# A nanobody on the helices of a tRNA-dihydrouridine synthase

A tyrosine stands out from a helical surface of tRNA-dihydrouridine synthase from an uncultured Campylobacter species, offering both an aromatic face and a hydroxyl group. Small and aliphatic residues lie nearby, along with a lysine and a glutamate. This surface is the target of a nanobody (VHH). Every structure and outcome here is a computed prediction, and none comes from an assay.

The target, possibly a single domain of the enzyme: EIKTGERASDALKREVVLYHFSQMLSHYGSHGVAIFRKHLHEYSKGRENAASFREQINHVTTESEMTRLIEKFFS

The starting nanobody: EVQLVESGGGLVQPGGSLRLSCAASGYTPSDYANGWYRQAPGKGREFVAAIFYNGRANYADSVKGRFTISRDNSKNTVYLQMNSLRAEDTAVYYCAAVNTLNIDDFYWGQGTQVTVSS

Folding the sequences together gives this model.
């Protein structure tokens, strides 16, 4: 019940992260993917599996793969 | 202190409409995004819609075209206009707010019941 409520909050948090990513892509084009990595490091602080997530995104160069990782991590 | 107070829930027939309100206080509106969630009996809490300070909105697929989220920044109030209501829309609806500068700074309202029944 409490855990369900905490997981439910991740959906709105994910929308915030994805909105921010879309703005970075709009401004920087494909370069926005790499630039957004540092923002994702900040969003991931203190969350379970954050180190694995940070390692994964350091290798990502495409919008679609970054979106998939964001959706999985903030699910 | 942050407060979110929902109102506008009630009983409505299928095909009907309701407008939910969420009066928000205790935060700078431009730093926060707002959302609506719902929880049906026996199910988990489900994302419905989000709105950002600049007015951009996102919706769950199940409500697109029927629900509209909006905000009045002068009143710091968020609305959910629900049209073409169906039995599966029956749930407790929760307002939520998240600090876009710190997503762990997250708040829930207490909820308002919406019941769609013939």
């Amino acid at each position: 019940e409490i855990k369900t409520g905490e997981r439910a909050s991740d959906a709105l948090k994910r929308e915030v992260v994805l909105y921010h990513f879309s703005q970075m892509l709009s401004h920087y084009g494909s370069h926005g993917v790499a630039i957004f990595r540092k923002h994702l490091h900040e969003y991931s602080k203190g969350r379970e599996n954050a180190a694995s997530f940070r390692e994964q995104i350091n290798h990502v160069t495409t919008e679609s793969e970054m979106t998939r990782l964001i959706e999985k991590f903030f699910s | 202190e942050v407060q979110l107070v929902e109102s506008g829930g009630g009983l409505v027939q299928p095909g009907g409409s309701l407008r939910l309100s969420c009066a928000a206080s205790g935060y700078t509106p431009s730093d926060y995004a707002n959302g609506w969630y719902r929880q049906a009996p026996g199910k988990g809490r489900e994302f419905v819609a989000a709105i950002f300070y600049n007015g951009r909105a996102n919706y769950a697929d199940s409500v697109k075209g029927r629900f509209t989220i909006s905000r009045d920044n002068s009143k710091n109030t968020v609305y959910l206009q629900m049209n073409s209501l169906r039995a599966e829309d029956t749930a407790v609806y929760y307002c939520a707010a998240v600090n876009t500068l710190n997503i762990d700074d997250f708040y829930w309202g207490q909820g308002t019941q919406v019941t769609v029944s013939s």

Numbering runs sequentially along each chain and follows no antibody scheme. The nanobody's CDR2 meets that tyrosine, target Tyr19, while CDR3 and framework aromatics cover the stretch from target Ala8 to Val16. Each mutant is made from, and compared with, the incumbent, the best design up to that point.

## 1. T100I

T100I, in CDR3, is predicted to leave binding about the same. Threonine and isoleucine both rest against target Val16, so replacing the hydroxyl with hydrocarbon finds no new partner. The starting design remains the incumbent.

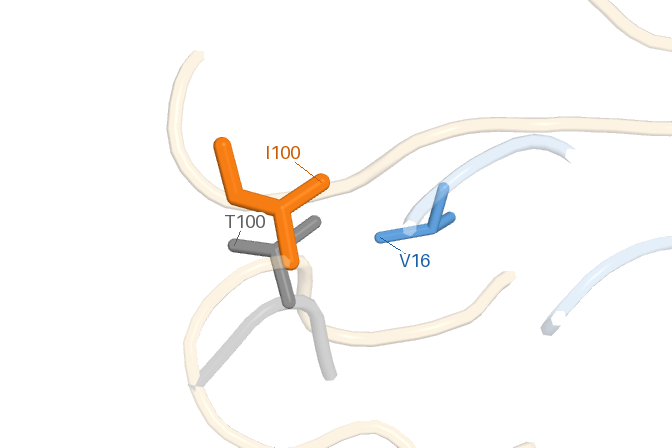
T100I beside target Val16, with the old side chain gray, the new one orange and target residues blue. The close-ups each come from a single predicted structure, whose polar contacts are dashed; the discussion ignores those that don't recur across predictions.

## 2. F106T

The CDR3 mutant F106T is predicted to bind more weakly. The phenylalanine ring covers target Ser9, Leu12 and Lys13, whereas the mutant cannot be reliably placed on the target. A small polar side chain probably cannot replace that broad nonpolar surface, and Phe106 stays.

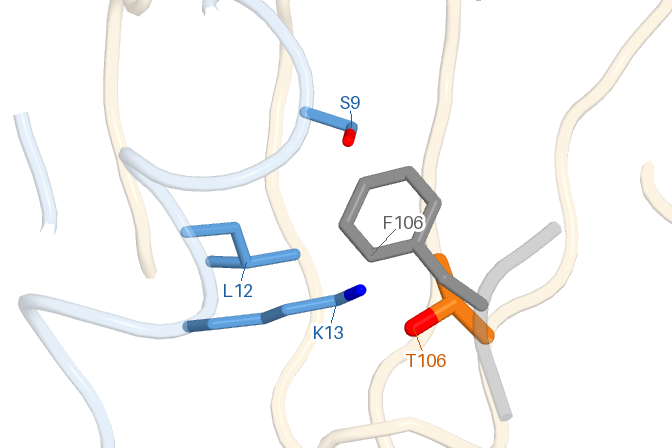
F106T with target Ser9, Leu12 and Lys13.

## 3. F52L

Predicted binding is essentially unchanged by F52L in CDR2. Phenylalanine spans target Glu15, Val16 and Tyr19, while leucine reaches only Tyr19. Binder Tyr37 gains a contact with target Ser9, which may partly compensate. The incumbent stands.

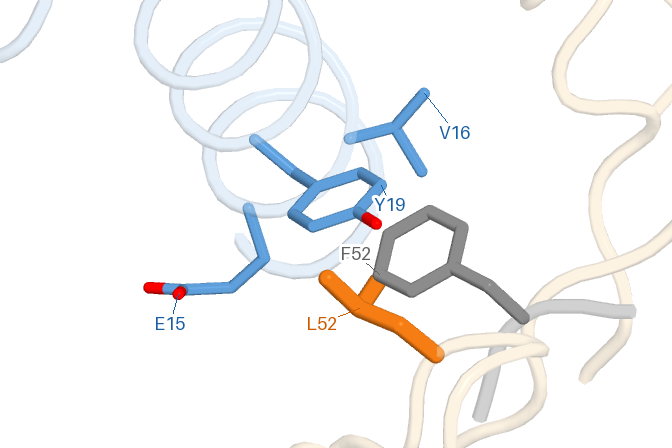
F52L with target Glu15, Val16 and Tyr19.

## 4. A33K

A33K, in CDR1, is predicted to diminish binding greatly and is dropped. Alanine only grazes target Leu12 and Val16, and with lysine no dependable complex emerges. A long, charged side chain likely finds neither room nor enough water beside these hydrophobic residues.

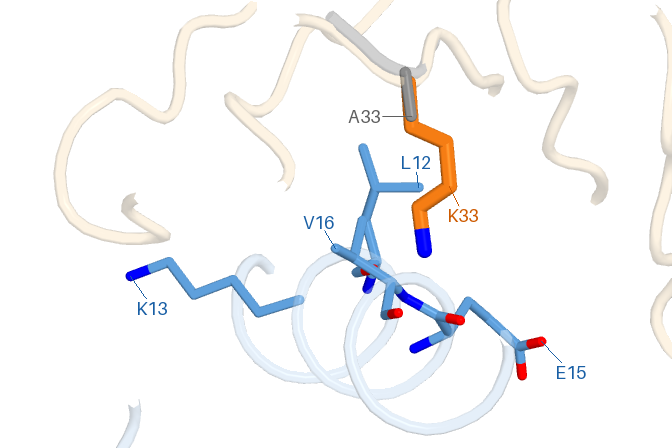
A33K laid onto the earlier design's pose, with target Leu12, Lys13, Glu15 and Val16.

## 5. P29S/R56K/T100I

The triple mutant P29S/R56K/T100I is predicted to bind about as tightly as the incumbent and is not kept. CDR1 position 29 has no lasting target contact with either residue. In CDR2, Lys56 lies against target Tyr19 as arginine did. Ile100 still meets target Val16, and its backbone now hydrogen-bonds to target Tyr43, without evident net benefit.

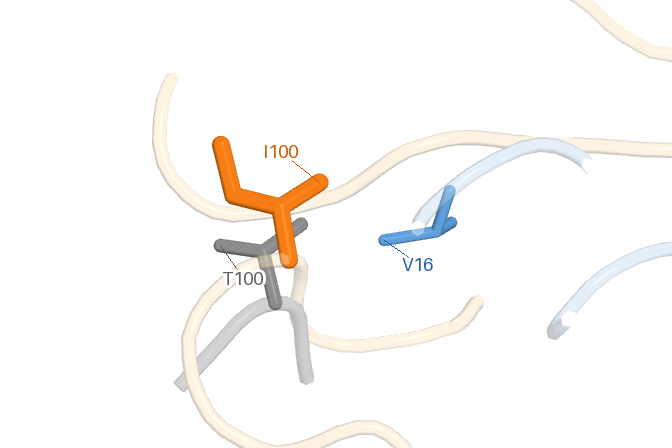
The T100I mutation with target Val16.

## 6. T100V

T100V makes no appreciable difference to predicted binding. Valine has nearly the shape of threonine and keeps the contact with target Val16, which suggests that the hydroxyl matters little. Thr100 stays.

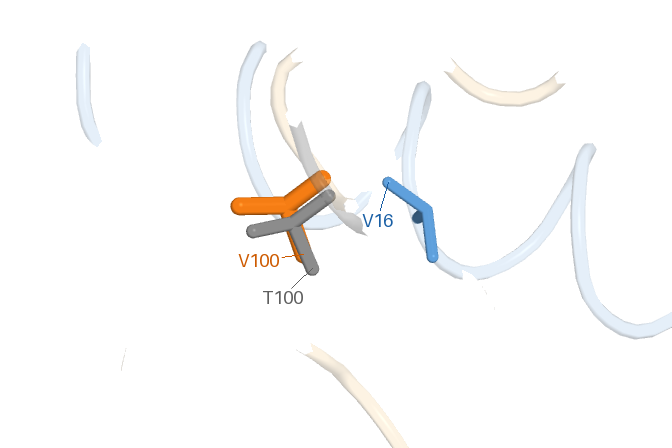
T100V with target Val16.

## 7. N34D

With N34D in CDR1, predicted binding holds level. Amide and carboxylate alike only brush target Leu12, so the added charge has no evident partner. Binder Phe47 gains a contact with that leucine, but the incumbent is unchanged.

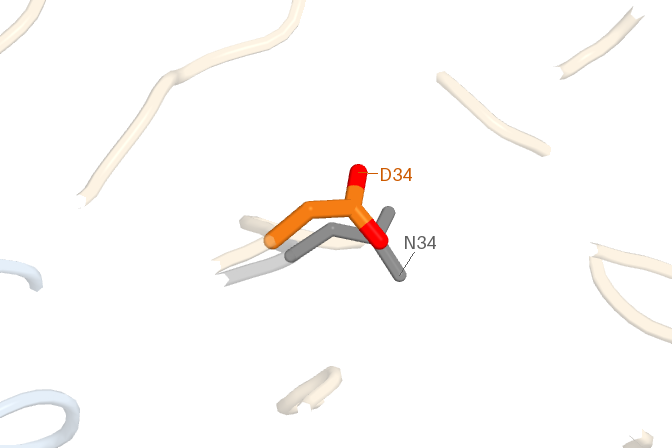
N34D, with no target residue near enough to be drawn.

## 8. N54D

The CDR2 mutation N54D is predicted to boost binding. Both asparagine and aspartate lie against target Tyr19 and hydrogen-bond to it. A carboxylate is generally the stronger acceptor for a phenolic hydroxyl, which may explain the gain. Binder Phe47 also reaches target Leu12, although it did so in N34D to no advantage. This mutant becomes the incumbent.

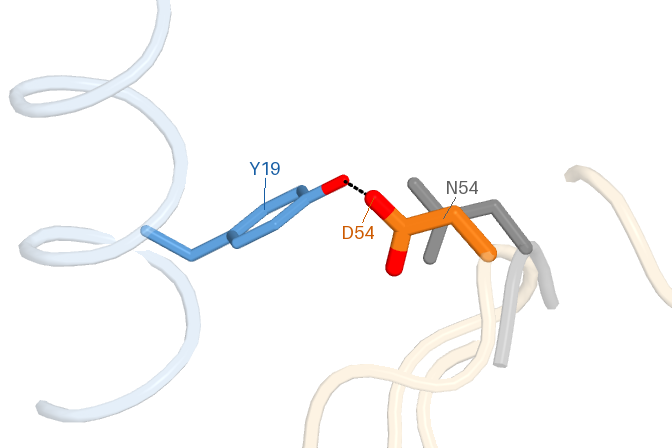
N54D with target Tyr19.

## 9. F52V

F52V is predicted to bind more weakly, so Phe52 stays. Like leucine, valine keeps target Tyr19 but gives up Glu15 and Val16. Binder Phe47 also loses target Leu12, and the incumbent's hydrogen bond from the Thr100 backbone to target Tyr43 disappears. Valine may be too short to fill a space that leucine still fills adequately.

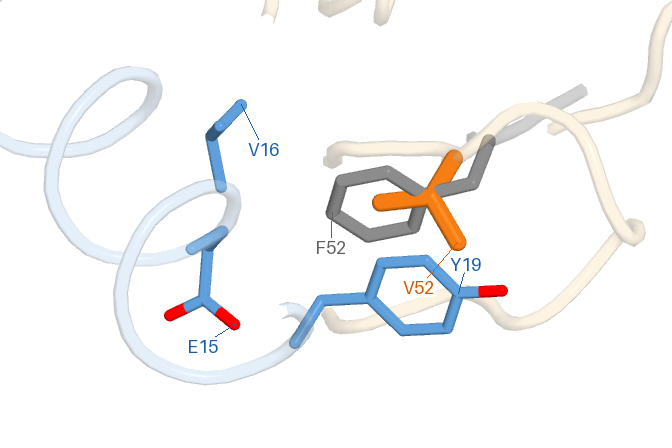
F52V with target Glu15, Val16 and Tyr19.

## 10. F52W

A large loss of binding is predicted for F52W, which is discarded. Phenylalanine fits against target Glu15, Val16 and Tyr19, but the tryptophan mutant settles into no credible arrangement. The double ring probably exceeds the available space, pointing to an upper as well as a lower size limit here.

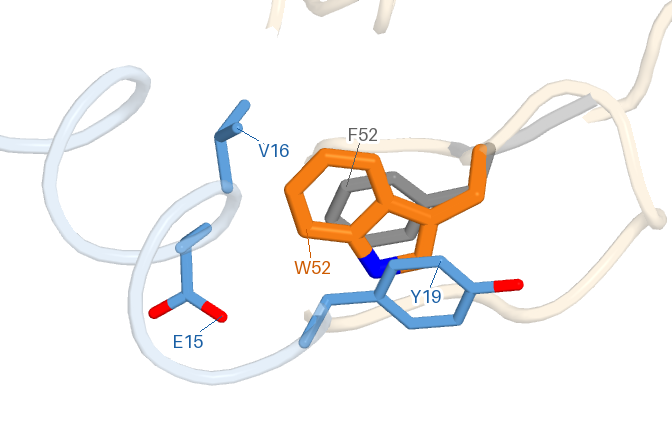
F52W laid onto the earlier design's pose, with target Glu15, Val16 and Tyr19.

## 11. I103L

I103L, in CDR3, is predicted to bind more tightly and becomes the incumbent. Both isomers contact target Lys13, Val16 and Tyr43, so the contacts alone do not explain the gain. Leucine, branching farther from the backbone, may fit this patch more comfortably. Binder Phe47 gains target Glu15, and the improvement comes despite the loss of the salt bridge between binder Asp104 and target Lys13.

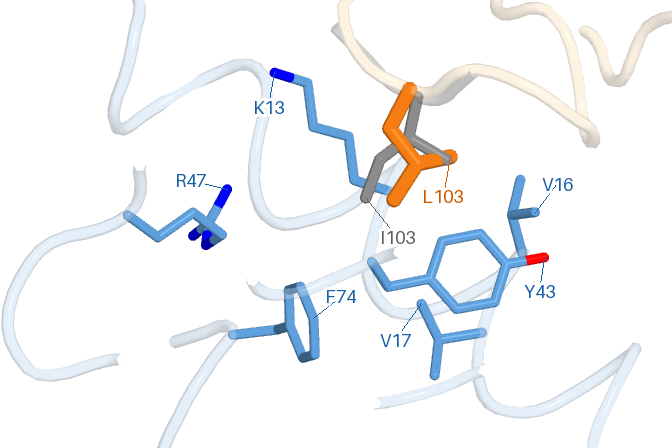
I103L with target Lys13, Val16, Val17, Tyr43, Arg47 and Phe74.

## 12. T100I

On the new background, T100I again leaves predicted binding much as it was. Either residue touches target Val16 and hydrogen-bonds through its backbone to target Tyr43, so that bond does not require isoleucine. The incumbent holds.

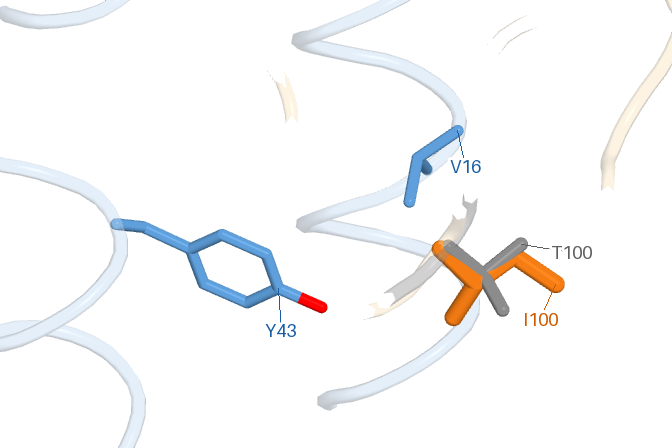
T100I with target Val16 and Tyr43.

## 13. L103W

L103W is predicted to diminish binding sharply, and Leu103 is retained. Tryptophan keeps target Lys13, Val16 and Tyr43 and adds Val17 and Phe74, while binder Phe47 loses target Leu12. Touching more residues need not mean fitting better: the bulky ring may shift the nanobody from its favored seat.

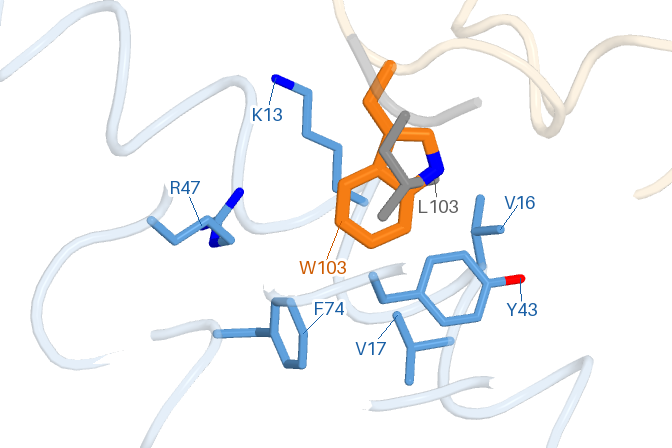
L103W with target Lys13, Val16, Val17, Tyr43, Arg47 and Phe74.

## 14. T100D

The T100D mutant is predicted to bind about as well as the incumbent and is set aside. Aspartate gives up target Val16 but keeps the backbone hydrogen bond to target Tyr43, and binder Leu103 now reaches target Phe74. Tolerance of threonine, valine, isoleucine and aspartate suggests that this side chain contributes little.

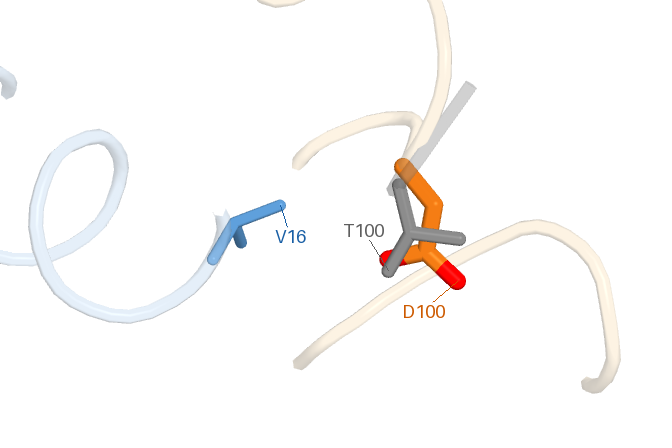
T100D with target Val16.

## 15. R56G/T100I/L101R

Together, R56G/T100I/L101R are predicted to boost binding, and all three pass into the new incumbent. Glycine at 56 gives up nearly all of arginine's contact with target Tyr19. Ile100 preserves the contacts with target Val16 and Tyr43, and CDR3 position 101 has no persistent partner before or after. The contacts do not account for the gain. T100I alone was neutral, but no mutant separates the other two changes, so none can be credited individually.

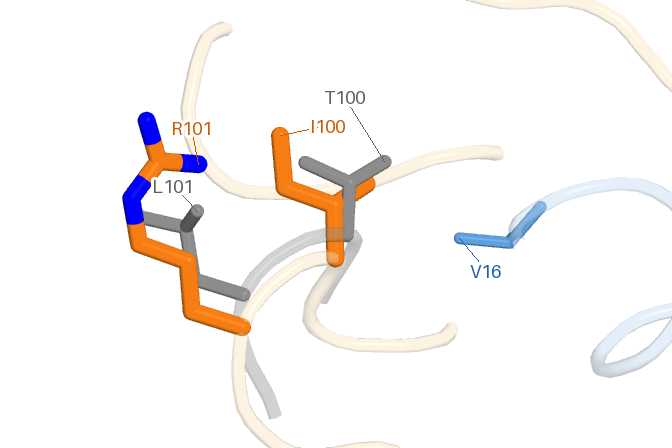
The T100I and L101R mutations with target Val16.

## 16. N34Y/D54I/F106M

N34Y/D54I/F106M is predicted to bind far more weakly and is rejected. Tyr34, like asparagine, merely skims target Leu12, and Met106 keeps the ring's contacts with target Ser9, Leu12 and Lys13. Ile54 loses the hydrogen bond and most of the contact with target Tyr19, while binder Phe47 leaves target Leu12. The missing hydrogen bond is a plausible cause, but the three mutations cannot be disentangled.

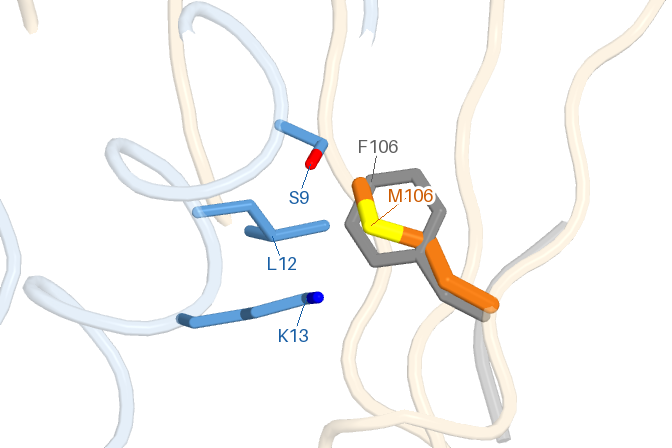
The F106M mutation with target Ser9, Leu12 and Lys13.

## 17. G35D

Predicted binding falls steeply with G35D in CDR1. Glycine sits just within reach of target Leu12, and the aspartate mutant has no trustworthy placement. A carboxylate here would probably be crowded against a nonpolar surface, so Gly35 stays.

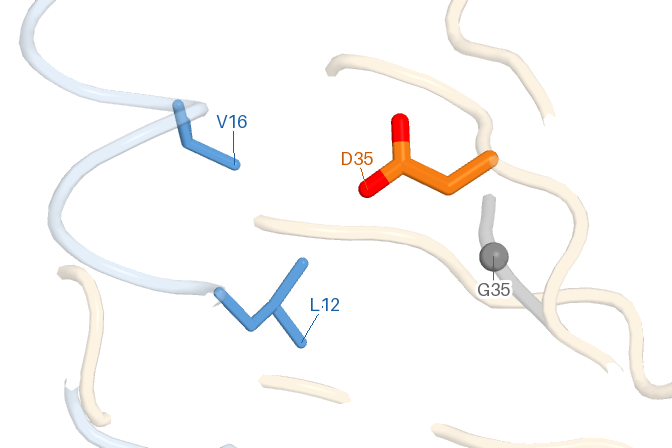
G35D with target Leu12 and Val16.

## 18. G35R/D54E/D104E

G35R/D54E/D104E is predicted to diminish binding severely and is not adopted. In the incumbent, Gly35 and Asp104 make only glancing contact with target Leu12 and Lys13, respectively, while Asp54 hydrogen-bonds to target Tyr19. The mutant yields no reliable complex in which to follow these contacts. Given G35D, arginine at 35 is suspect, though either lengthened acid could contribute.

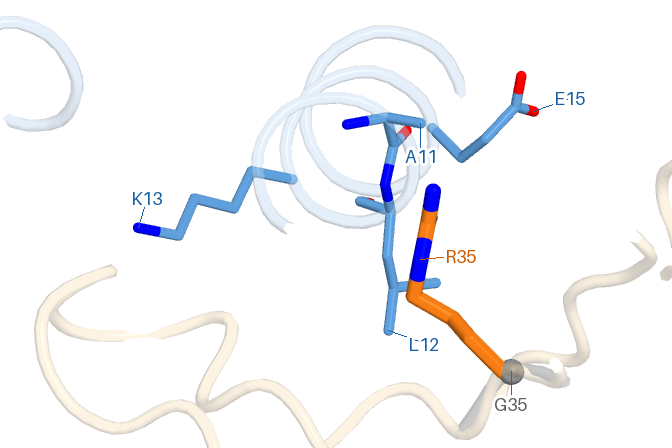
The G35R mutation laid onto the earlier design's pose, with target Ala11, Leu12, Lys13 and Glu15.

## 19. G35L

G35L is predicted to bind much more weakly, leaving the incumbent in place. The nanobody adopts a different pose, in which Leu35 grazes target Val16, whereas glycine lay near target Leu12. Since a hydrophobic replacement fares poorly too, lack of room is a likelier explanation at this position than charge alone.

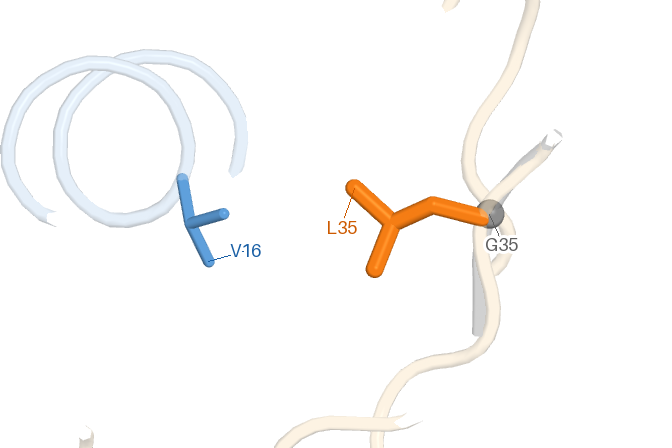
G35L with target Val16, the old binder laid onto the new pose.

## What the target asks of a binder

The best design is mutant 15, which carries N54D/R56G/T100I/L101R/I103L. It is predicted to bind far more tightly than the starting nanobody, and its modelled interface is of moderate confidence.

Its sequence: EVQLVESGGGLVQPGGSLRLSCAASGYTPSDYANGWYRQAPGKGREFVAAIFYDGGANYADSVKGRFTISRDNSKNTVYLQMNSLRAEDTAVYYCAAVNIRNLDDFYWGQGTQVTVSS

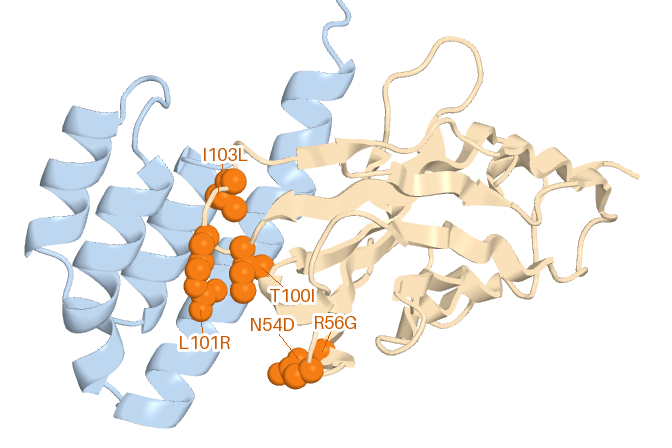
The final complex, with the target pale blue, the binder pale orange and side chains that differ from the start as orange spheres.

The predictions favor a nonpolar cover over target Leu12 and its neighbors, supplied by binder Tyr37, Phe47, Val98, Phe106 and Trp108. Tyr37 also hydrogen-bonds to the target backbone, and binder Asn58 to target Glu15. Of these positions only 106 is varied, and it prefers phenylalanine to threonine.

Around target Tyr19, the predictions favor aspartate at binder position 54 as a hydrogen-bond partner, with phenylalanine or leucine at 52. Against target Lys13, Val16 and Tyr43, they favor leucine at 103. Position 100 keeps its backbone bond to target Tyr43 with varied side chains, and the salt bridge from binder Asp104 appears dispensable.

The changes to avoid are valine at 52, tryptophan at 52 or 103, and bulky or charged replacements for binder Ala33 and Gly35. Those two small residues hardly contact the target, yet they seem to leave the room that its helix needs.